Varying a minibinder against the truncated hemoglobin GlbO

The target is GlbO, a group 2 truncated hemoglobin from Actinomycetes: MTEIPRDTLQEQTFYEQVGGEETFRRLVHRFYQGVAEDPLLKPMYPEEDLGPAEERFRLFLMQYWGGPRTYTERRGHPRLRMRHVPFRVDRAAHDAWLGHMRTALDELGLAPEHEQRLWDYLTYAAASMVNTEG

The starting binder has 83 residues and three helices: SEEEEEEMEELEEEIMEEVKEVLREAIENGMSFPEAFFEVLRFLRRQYREGRWKSFGQAFYFFMDLFENFLEMYDRVVEELEQ

Modelled complex:
């Protein structure tokens, strides 16, 4: 019989608490559905197919919140240089990005404390590049 | 304009090199994946505060690009440190 440490069995990551991969798949898929139809955000993506971006973002969020590392399953993707087609972005783009994320979160139906934790992170991360107040 | 695009590329290359160094140091100091991500965000926020970005749009562009590509960069830095 393989014994698993009690604290390991009792330690649920946030990832596990909110429903694991399926929750993040739903969140990110709905988010990118919004982006794909957004005349402000879509042009910022040099790639016509947003599927690879959706996958990268989903995997990032999964690992960030305690999900599995997908180390060996990464496919080569154009590095930042290949996606450096300049786009000018302003506050409206920031607001649109958060608006699509808000919509995606609303549709998940998470417990209020989980939803708030995700929202606080996403708003803080999205604003951290330009928030001068710290 | 073409001038603006060239400046953006140079800035991006410089900042990405510096981001990799920040990330490498964070990992060597034993930071977790979330902690390392926020160290990079903190670094980038500092660059904006110090006037390195020309506009809010430039800063948000880097956020979007970083956010979607951080995992691959993290994995690459880890691989380099293991060599």
């Amino acid at each position: 019989m393989t014994e698993i440490p009690r604290d390991t069995l009792q330690e649920q990551t946030f990832y596990e608490q909110v429903g694991g991969e399926e929750t993040f798949r739903r969140l990110v898929h709905r988010f990118y559905q919004g982006v794909a139809e957004d005349p402000l955000l879509k042009p910022m993506y040099p790639e016509e197919d947003l599927g690879p971006a959706e996958e990268r973002f989903r995997l990032f969020l999964m690992q960030y919140w305690g999900g599995p590392r997908t180390y060996t399953e990464r496919r080569g993707h154009p590095r930042l240089r290949m996606r450096h087609v300049p786009f000018r972005v302003d506050r409206a783009a920031h607001d649109a990005w958060l608006g699509h994320m808000r919509t995606a979160l609303d549709e998940l139906g998470l417990a209020p404390e989980h939803e708030q934790r995700l929202w606080d992170y996403l708003t803080y991360a999205a604003a951290s590049m330009v928030n001068t107040e710290g | 304009s073409e001038e603006e695009e060239e400046e953006m590329e140079e800035l991006e290359e410089e900042i990405m090199e510096e981001v990799k160094e920040v990330l490498r140091e964070a990992i060597e100091n034993g930071m977790s994946f979330p902690e390392a991500f926020f160290e990079v965000l903190r670094f980038l926020r500092r660059q904006y505060r110090e006037g390195r970005w020309k506009s809010f749009g430039q800063a948000f562009y880097f956020f979007m690009d970083l956010f979607e590509n951080f995992l691959e960069m993290y994995d690459r830095v880890v691989e380099e440190l293991e060599q």

Binder helices 2 and 3 meet a largely nonpolar site that includes target Phe60, Tyr64, Trp97, Tyr121 and Met129. Helix 3 also reaches target Tyr32, Tyr45 and an arginine-rich loop. All structures and binding effects here come from computational prediction, with no laboratory measurement behind them. Each mutant is built on the best design so far, called the baseline, and compared with it. Swaps always name binder residues.

1. Phe33Asn/Phe60Val replaces two rings: binder Phe33 rests on target Phe60, Gln63 and Tyr64, and binder Phe60 on target Ala93, His94 and Trp97. The predicted call is a large loss of binding. No reliable placement emerges for the mutant, so its contacts are unknown. Shrinking both side chains probably removes too much nonpolar surface.

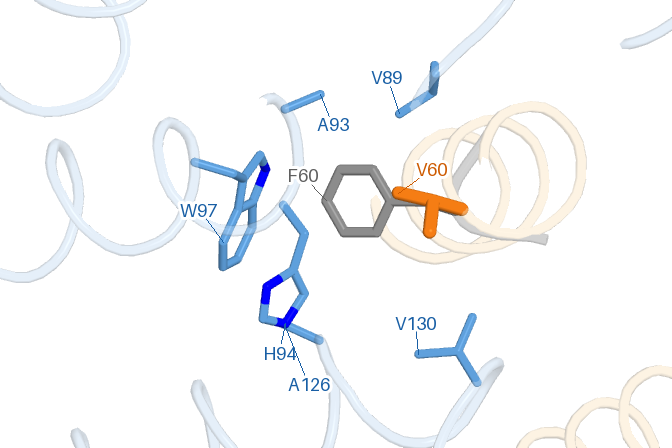
Phe60Val overlaid on the baseline pose, with the old side chain gray, the new one orange and target residues, including Ala93, His94 and Trp97, blue. Here and below, any dashes link polar atoms that lie close in one sampled model; some don't hold up in repeat predictions, and the text doesn't count them.

2. In Glu5Thr/Tyr48Phe/Glu68Lys, Glu5 starts without a steady partner, Tyr48 touches target Met129, Val130 and Thr132, and Glu68 hydrogen-bonds to target Tyr32 and Tyr45. Modelled target engagement falls below the baseline. Thr5 and Phe48 make no lasting contact, while Lys68 pairs with target Glu47 but sits near target Arg56. Lost hydrogen bonds, lost packing and charge repulsion may all contribute.

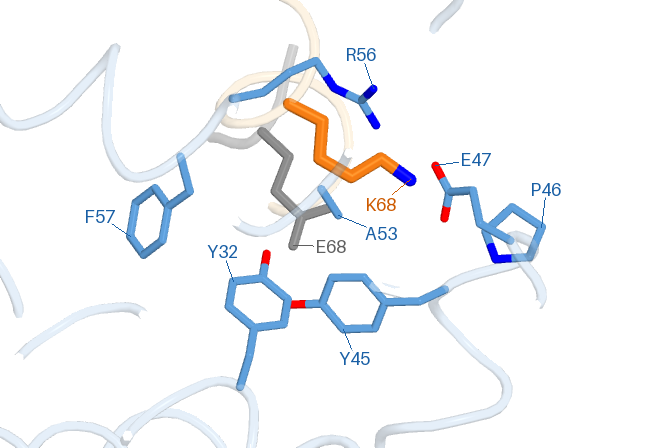
Glu68Lys with target Tyr32, Tyr45, Glu47 and Arg56.

3. Phe37Tyr/Glu68Leu alters a ring lying against target Phe60, Tyr64 and Tyr121, along with the glutamate bonded to target Tyr32 and Tyr45. In this mutant, predicted binding is far weaker than in the baseline. There is no dependable pose to inspect, but adding a hydroxyl to an aromatic cluster and removing a hydrogen-bonding carboxylate could each be costly.

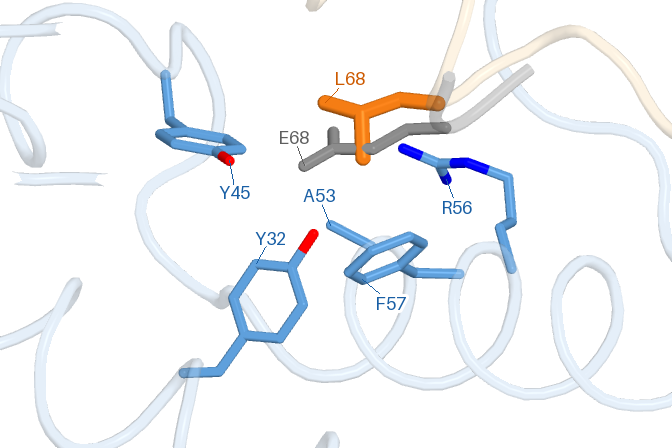
Glu68Leu overlaid on the baseline pose, with target Tyr32, Tyr45 and Arg56.

4. Pro34Gln/Arg49Gln changes a proline against target Tyr64 and an arginine that grazes target Thr132. The pair is expected to raise affinity and is carried forward. Gln34 keeps the Tyr64 contact and hydrogen-bonds to its backbone, while Gln49 settles against Thr132. Binder Tyr61 also gains a bond to the backbone of target Leu80. The added contacts may explain the gain, though neither swap is tested alone.

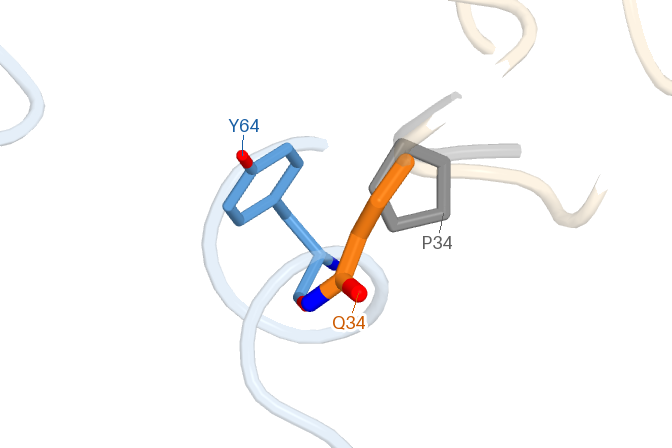
Pro34Gln beside target Tyr64.

5. Phe67Tyr/Glu68Asp modifies a ring among target Phe57, Phe60, Trp97, Tyr121 and Ala125, and shortens the acid that reaches target Tyr32 and Tyr45. With these swaps, the modelled association deteriorates. Tyr67 hydrogen-bonds to Tyr121 but leaves Trp97 and Ala125, and Asp68 turns to target Arg56 and Met82. Aspartate keeps the charge but seems too short to reach the tyrosine pair.

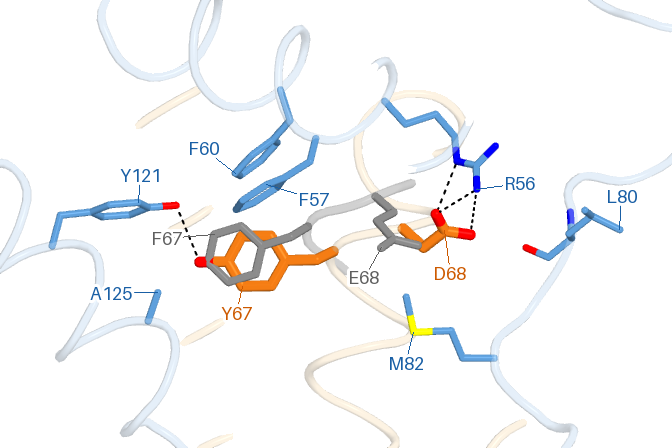
Phe67Tyr/Glu68Asp with target Arg56, Phe57, Phe60, Met82 and Tyr121.

6. Phe56Tyr/Glu68Trp changes a ring touching target Asp90, Arg91, His94 and Val130, plus the glutamate held by target Tyr32 and Tyr45. Here, predicted binding suffers heavily. Tyr56 keeps those neighbours and adds a hydrogen bond to His94, whereas Trp68 lies against target Tyr45, Ala53 and Leu80 without either tyrosine bond. That makes position 68 the likelier cause.

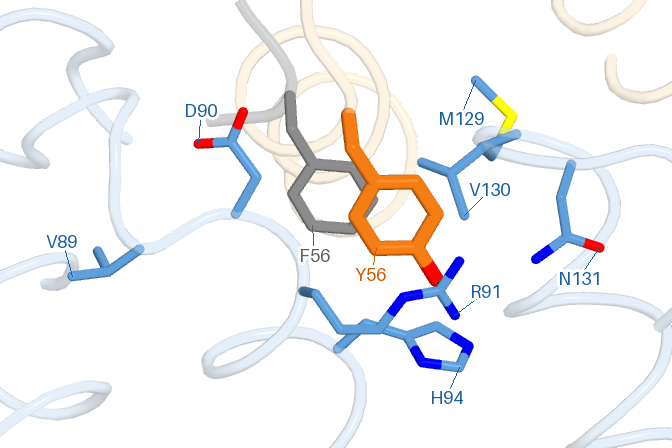
Phe56Tyr with target Asp90, Arg91, His94 and Val130.

7. In Met64Tyr/Glu68Leu/Arg76Tyr, Met64 starts among target Met44, Tyr45, Leu80 and Trp97, Glu68 holds the tyrosine pair, and Arg76 has no regular partner. The prediction is much reduced binding. The binder shifts: its Tyr64 keeps only target Tyr45, Leu68 meets target Ala53 and Arg56, and Tyr76 finds target His77 and Pro78. Helix 2 loses contacts with target Ala125 and Met129. A rigid ring may fit poorly where methionine could bend, compounding the lost hydrogen bonds.

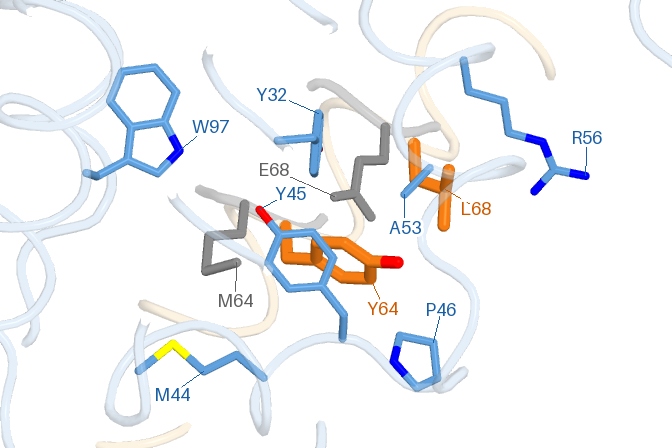
Met64Tyr/Glu68Leu with target Tyr32, Met44, Tyr45, Arg56 and Trp97.

8. Glu9Phe/Phe62Asp replaces a glutamate salt-bridged to target Arg83 and a ring on target Met82. Computed engagement drops far below the baseline. Phe9 only brushes target Arg81 and His84, Asp62 finds no stable partner, and binder Met8 and Glu12 lose Met82. The hold on this target loop probably loosens at several points.

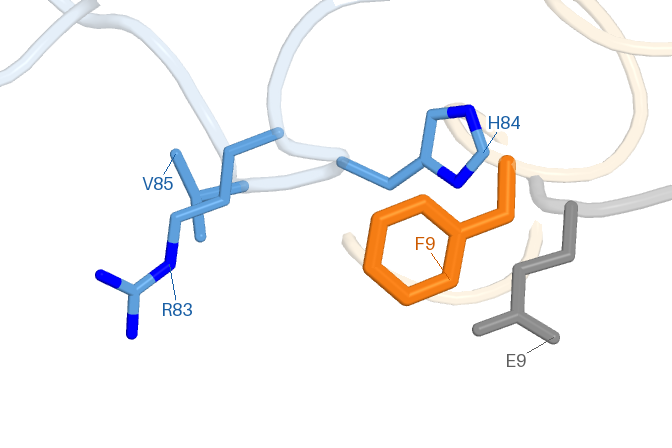
Glu9Phe with target Arg83, His84 and Val85.

9. Glu9Asp/Glu12Asp/Phe62Glu shortens the acids paired with target Arg83 and Arg81, respectively, and replaces a ring that, like Glu12, touches target Met82. This mutant is predicted to bind far more weakly than the baseline. None of the new residues keeps a steady contact. Negative charge alone seems insufficient near this basic loop, where reach and packing probably matter too.

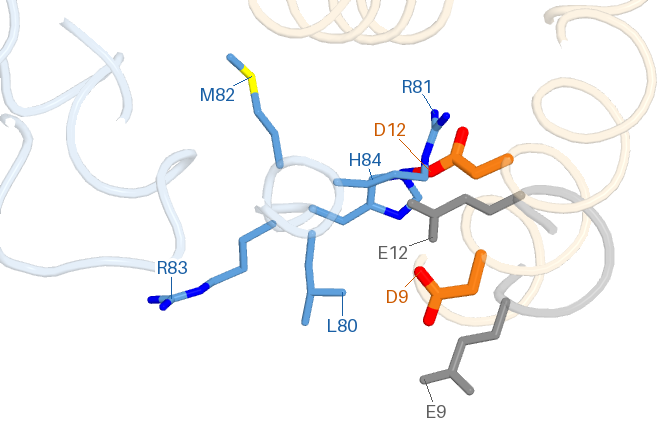
Glu9Asp/Glu12Asp with target Arg81, Met82 and Arg83.

10. Asp65Phe/Phe67Met changes an acid that skims target Arg79 and Leu80, and the ring among target Phe57, Phe60, Trp97, Tyr121 and Ala125. These swaps are expected to increase affinity, and both join the baseline. Phe65 lies on target Pro78 and Leu80, while Met67 retains Phe57, Phe60 and Tyr121. Plausibly, a ring suits that nonpolar stretch of loop better than an acid, and flexible methionine still fits the aromatic cluster.

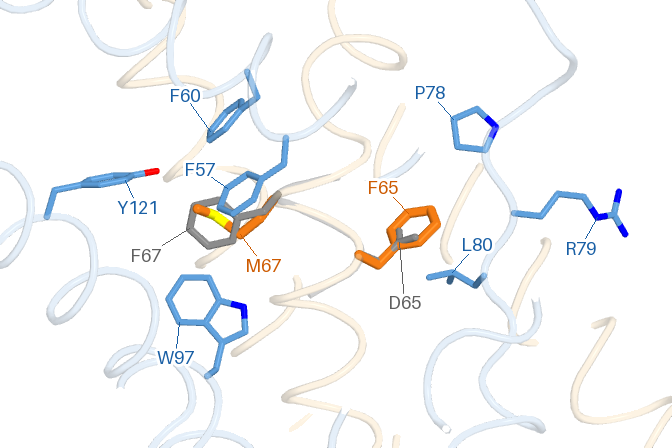
Asp65Phe/Phe67Met with target Phe57, Phe60, Pro78, Leu80 and Tyr121.

11. Arg45Leu/Asn69Glu replaces an arginine resting on target Ser128 and an asparagine hydrogen-bonded to target Arg56. With this pair, the computed association weakens. Leu45 moves to target Met129 and Thr132, and Glu69 forms a salt bridge with Arg56. These contacts look reasonable and do not explain the decline.

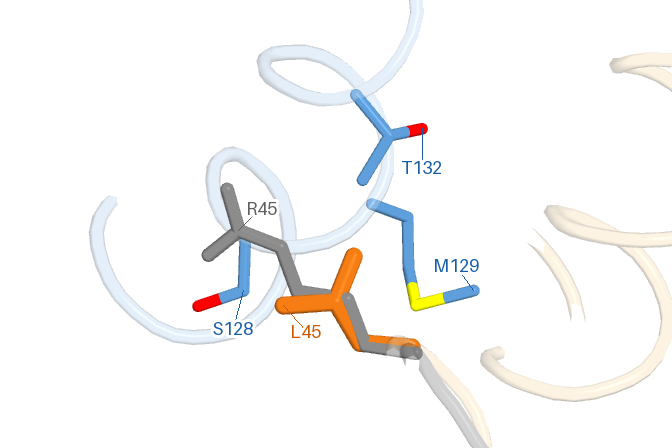
Arg45Leu with target Ser128, Met129 and Thr132.

12. Glu5Met/Met8Phe/Glu12Phe lies along helix 1, where Glu5 hardly reaches target Arg83, Met8 touches target Met82, and Glu12 touches target Leu80 and Met82. For this trio, predicted binding improves, and all three swaps are kept. Met5 covers target Arg83, His84 and Phe87, Phe8 meets target Met82, Pro86 and Phe87, and Phe12 rests on Met82. Binder Glu2 also gains a salt bridge to Arg83. Spaced about a turn apart, the swaps probably form one nonpolar face for the loop.

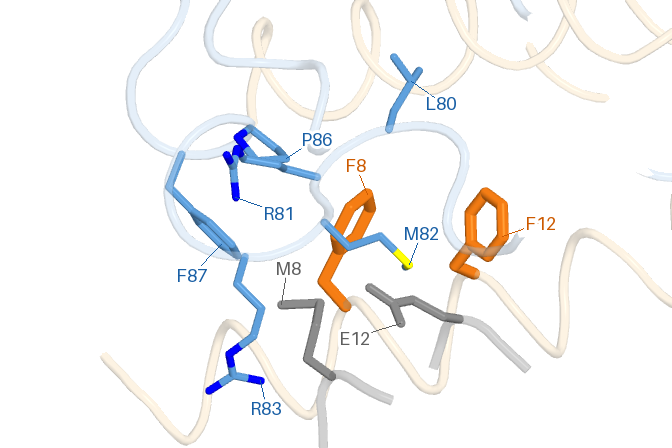
Met8Phe/Glu12Phe with target Leu80, Met82, Pro86 and Phe87.

13. In Glu6Lys/Glu9Asp/Glu68Leu, Glu6 starts at the edge of target Arg83, Glu9 pairs with that arginine and touches target Met82, and Glu68 bonds to target Tyr32 and Tyr45. The predicted call is reduced binding. Lys6 has no steady partner, Asp9 moves to target His84, and Leu68 touches target Tyr45 and Ala53 while keeping a backbone hydrogen bond to target Arg56. Losing the Arg83 bridge and the tyrosine bonds is a likely explanation.

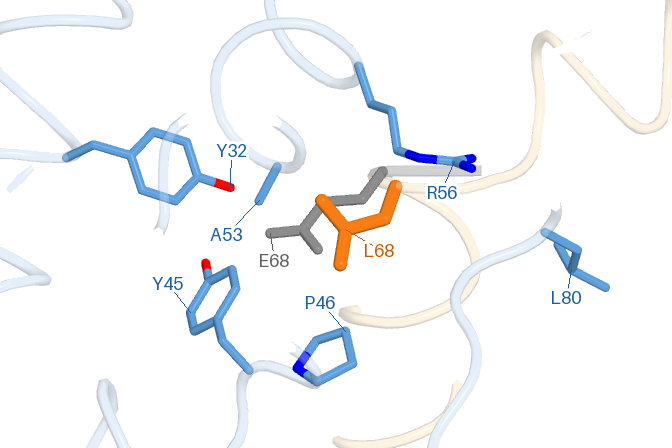
Glu68Leu with target Tyr32, Tyr45, Ala53 and Arg56.

14. Glu9Asp/Phe56His shortens the same partner of target Arg83 and changes the ring against target Asp90, Arg91, His94 and Val130. Modelled engagement is lower than in the baseline. Asp9 pairs with target Arg79 instead. His56 touches Asp90 and bonds to the backbone of Val130, but leaves Arg91 and His94. The new polar contacts apparently fail to repay the lost packing.

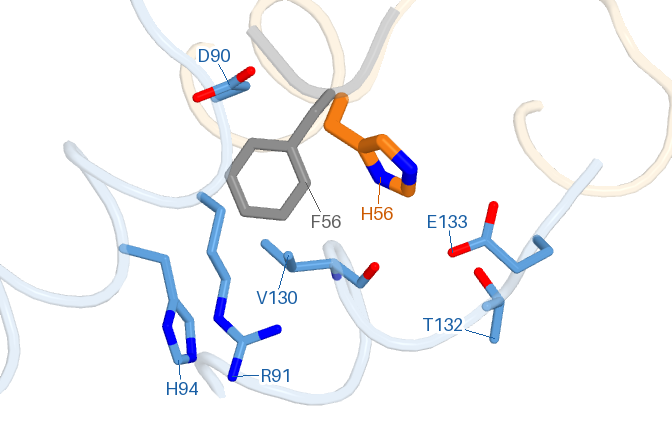
Phe56His with target Asp90, Arg91, His94 and Val130.

15. Phe65Pro/Val78Lys replaces a ring that now only grazes target Arg79 and Leu80, and a valine against target Arg69. In this mutant, the predicted hold on the target is far weaker. Pro65 touches Leu80, and Lys78 puts a positive charge beside Arg69. Proline may distort helix 3, since it cannot donate a backbone hydrogen bond, and the lysine probably adds repulsion.

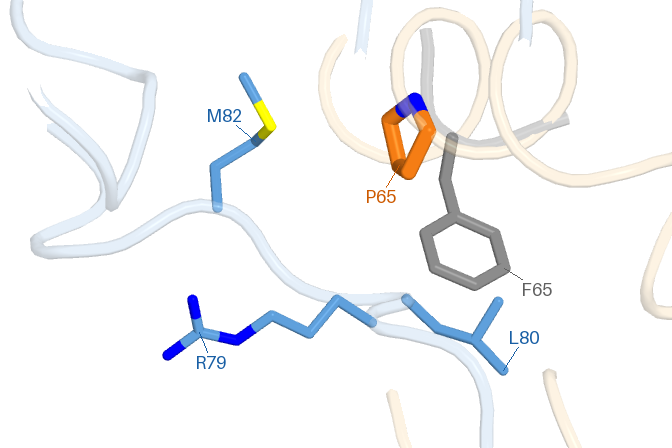
Phe65Pro with target Arg79, Leu80 and Met82.

16. Phe37Leu/Gln49Ile changes the ring on target Phe60, Tyr64 and Tyr121, and a glutamine now hydrogen-bonded to the backbone of target Thr132. The swaps are expected to lower affinity. Leu37 keeps the same neighbours, while Ile49 loses the bond and scarcely reaches Thr132. The missing amide, a looser fit from the smaller leucine, or both could be responsible.

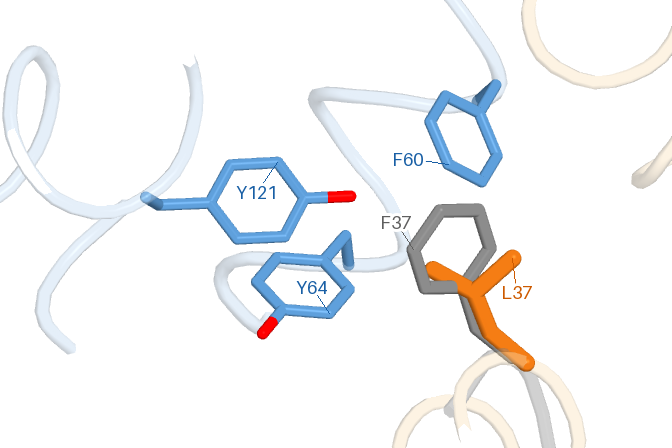
Phe37Leu with target Phe60, Tyr64 and Tyr121.

17. In Gly57Lys/Asn69Gln/Tyr74Phe, Gly57 starts in light contact with target Pro86 and Val89, Asn69 now hydrogen-bonds to target Arg79, and Tyr74 brushes target Gln63. With these swaps, the modelled association worsens. All three new side chains make only glancing contacts, the Arg79 bond disappears, and binder Met5 and Phe8 lose target Phe87. Lysine may crowd the loop that helix 1 rests on.

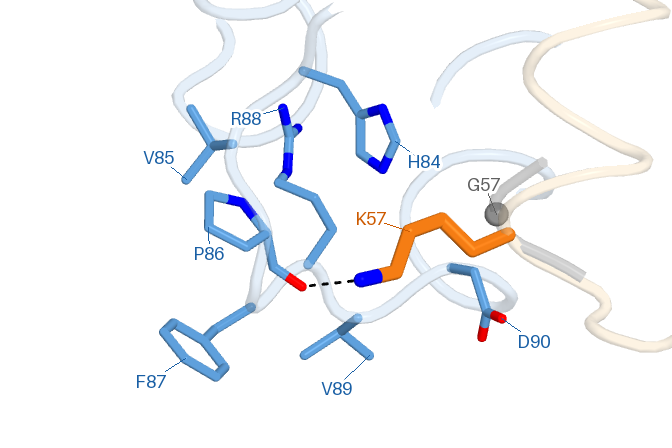
Gly57Lys with target Val85, Pro86, Phe87 and Val89.

The best design overall is mutant 12, which carries Glu5Met/Met8Phe/Glu12Phe/Pro34Gln/Arg49Gln/Asp65Phe/Phe67Met. Its interface is modelled with confidence, and its predicted binding is far better than that of the starting binder.

Its sequence is: SEEEMEEFEELFEEIMEEVKEVLREAIENGMSFQEAFFEVLRFLRRQYQEGRWKSFGQAFYFFMFLMENFLEMYDRVVEELEQ

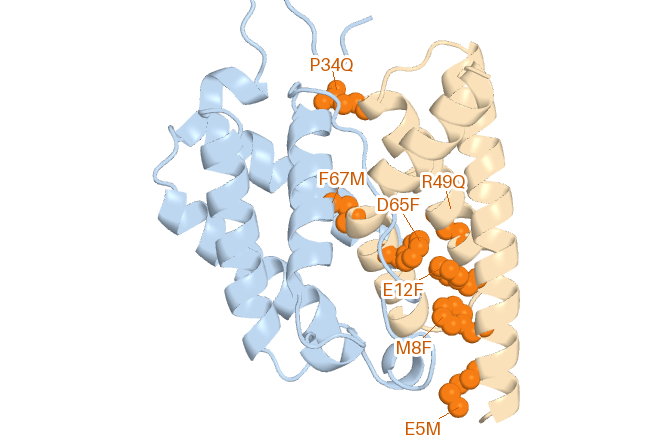
The final complex, with the target pale blue, the binder pale orange and the side chains that differ from the start as orange spheres.

For this target, the predictions favor a broad nonpolar core. Binder Phe33, Phe37 and Phe38 cover the patch around target Tyr64, while binder Phe56, Phe60 and Phe63 cover the surface around target His94, Trp97 and Val130. Flexible methionines suit binder positions 64 and 67. Beside this core, the favored residue at 68 is glutamate, which reaches both target Tyr32 and Tyr45. Every mutant replacing it fares worse, although each also carries other swaps.

Along the target loop from Pro78 to Phe87, the predictions favor large nonpolar side chains at binder positions 5, 8, 12 and 65, with a glutamate at 9 to reach target Arg83. Glutamines at 34 and 49 supply hydrogen bonds to the target backbone, and asparagine remains the preferred choice at 69.

Because the swaps come in groups, the cautions are inferences as well. The predictions argue against shrinking the core rings at binder positions 33, 37, 56 and 60, shortening Glu9 or Glu68, placing an acid at 62, putting proline within helix 3, and setting lysine beside the target's arginines.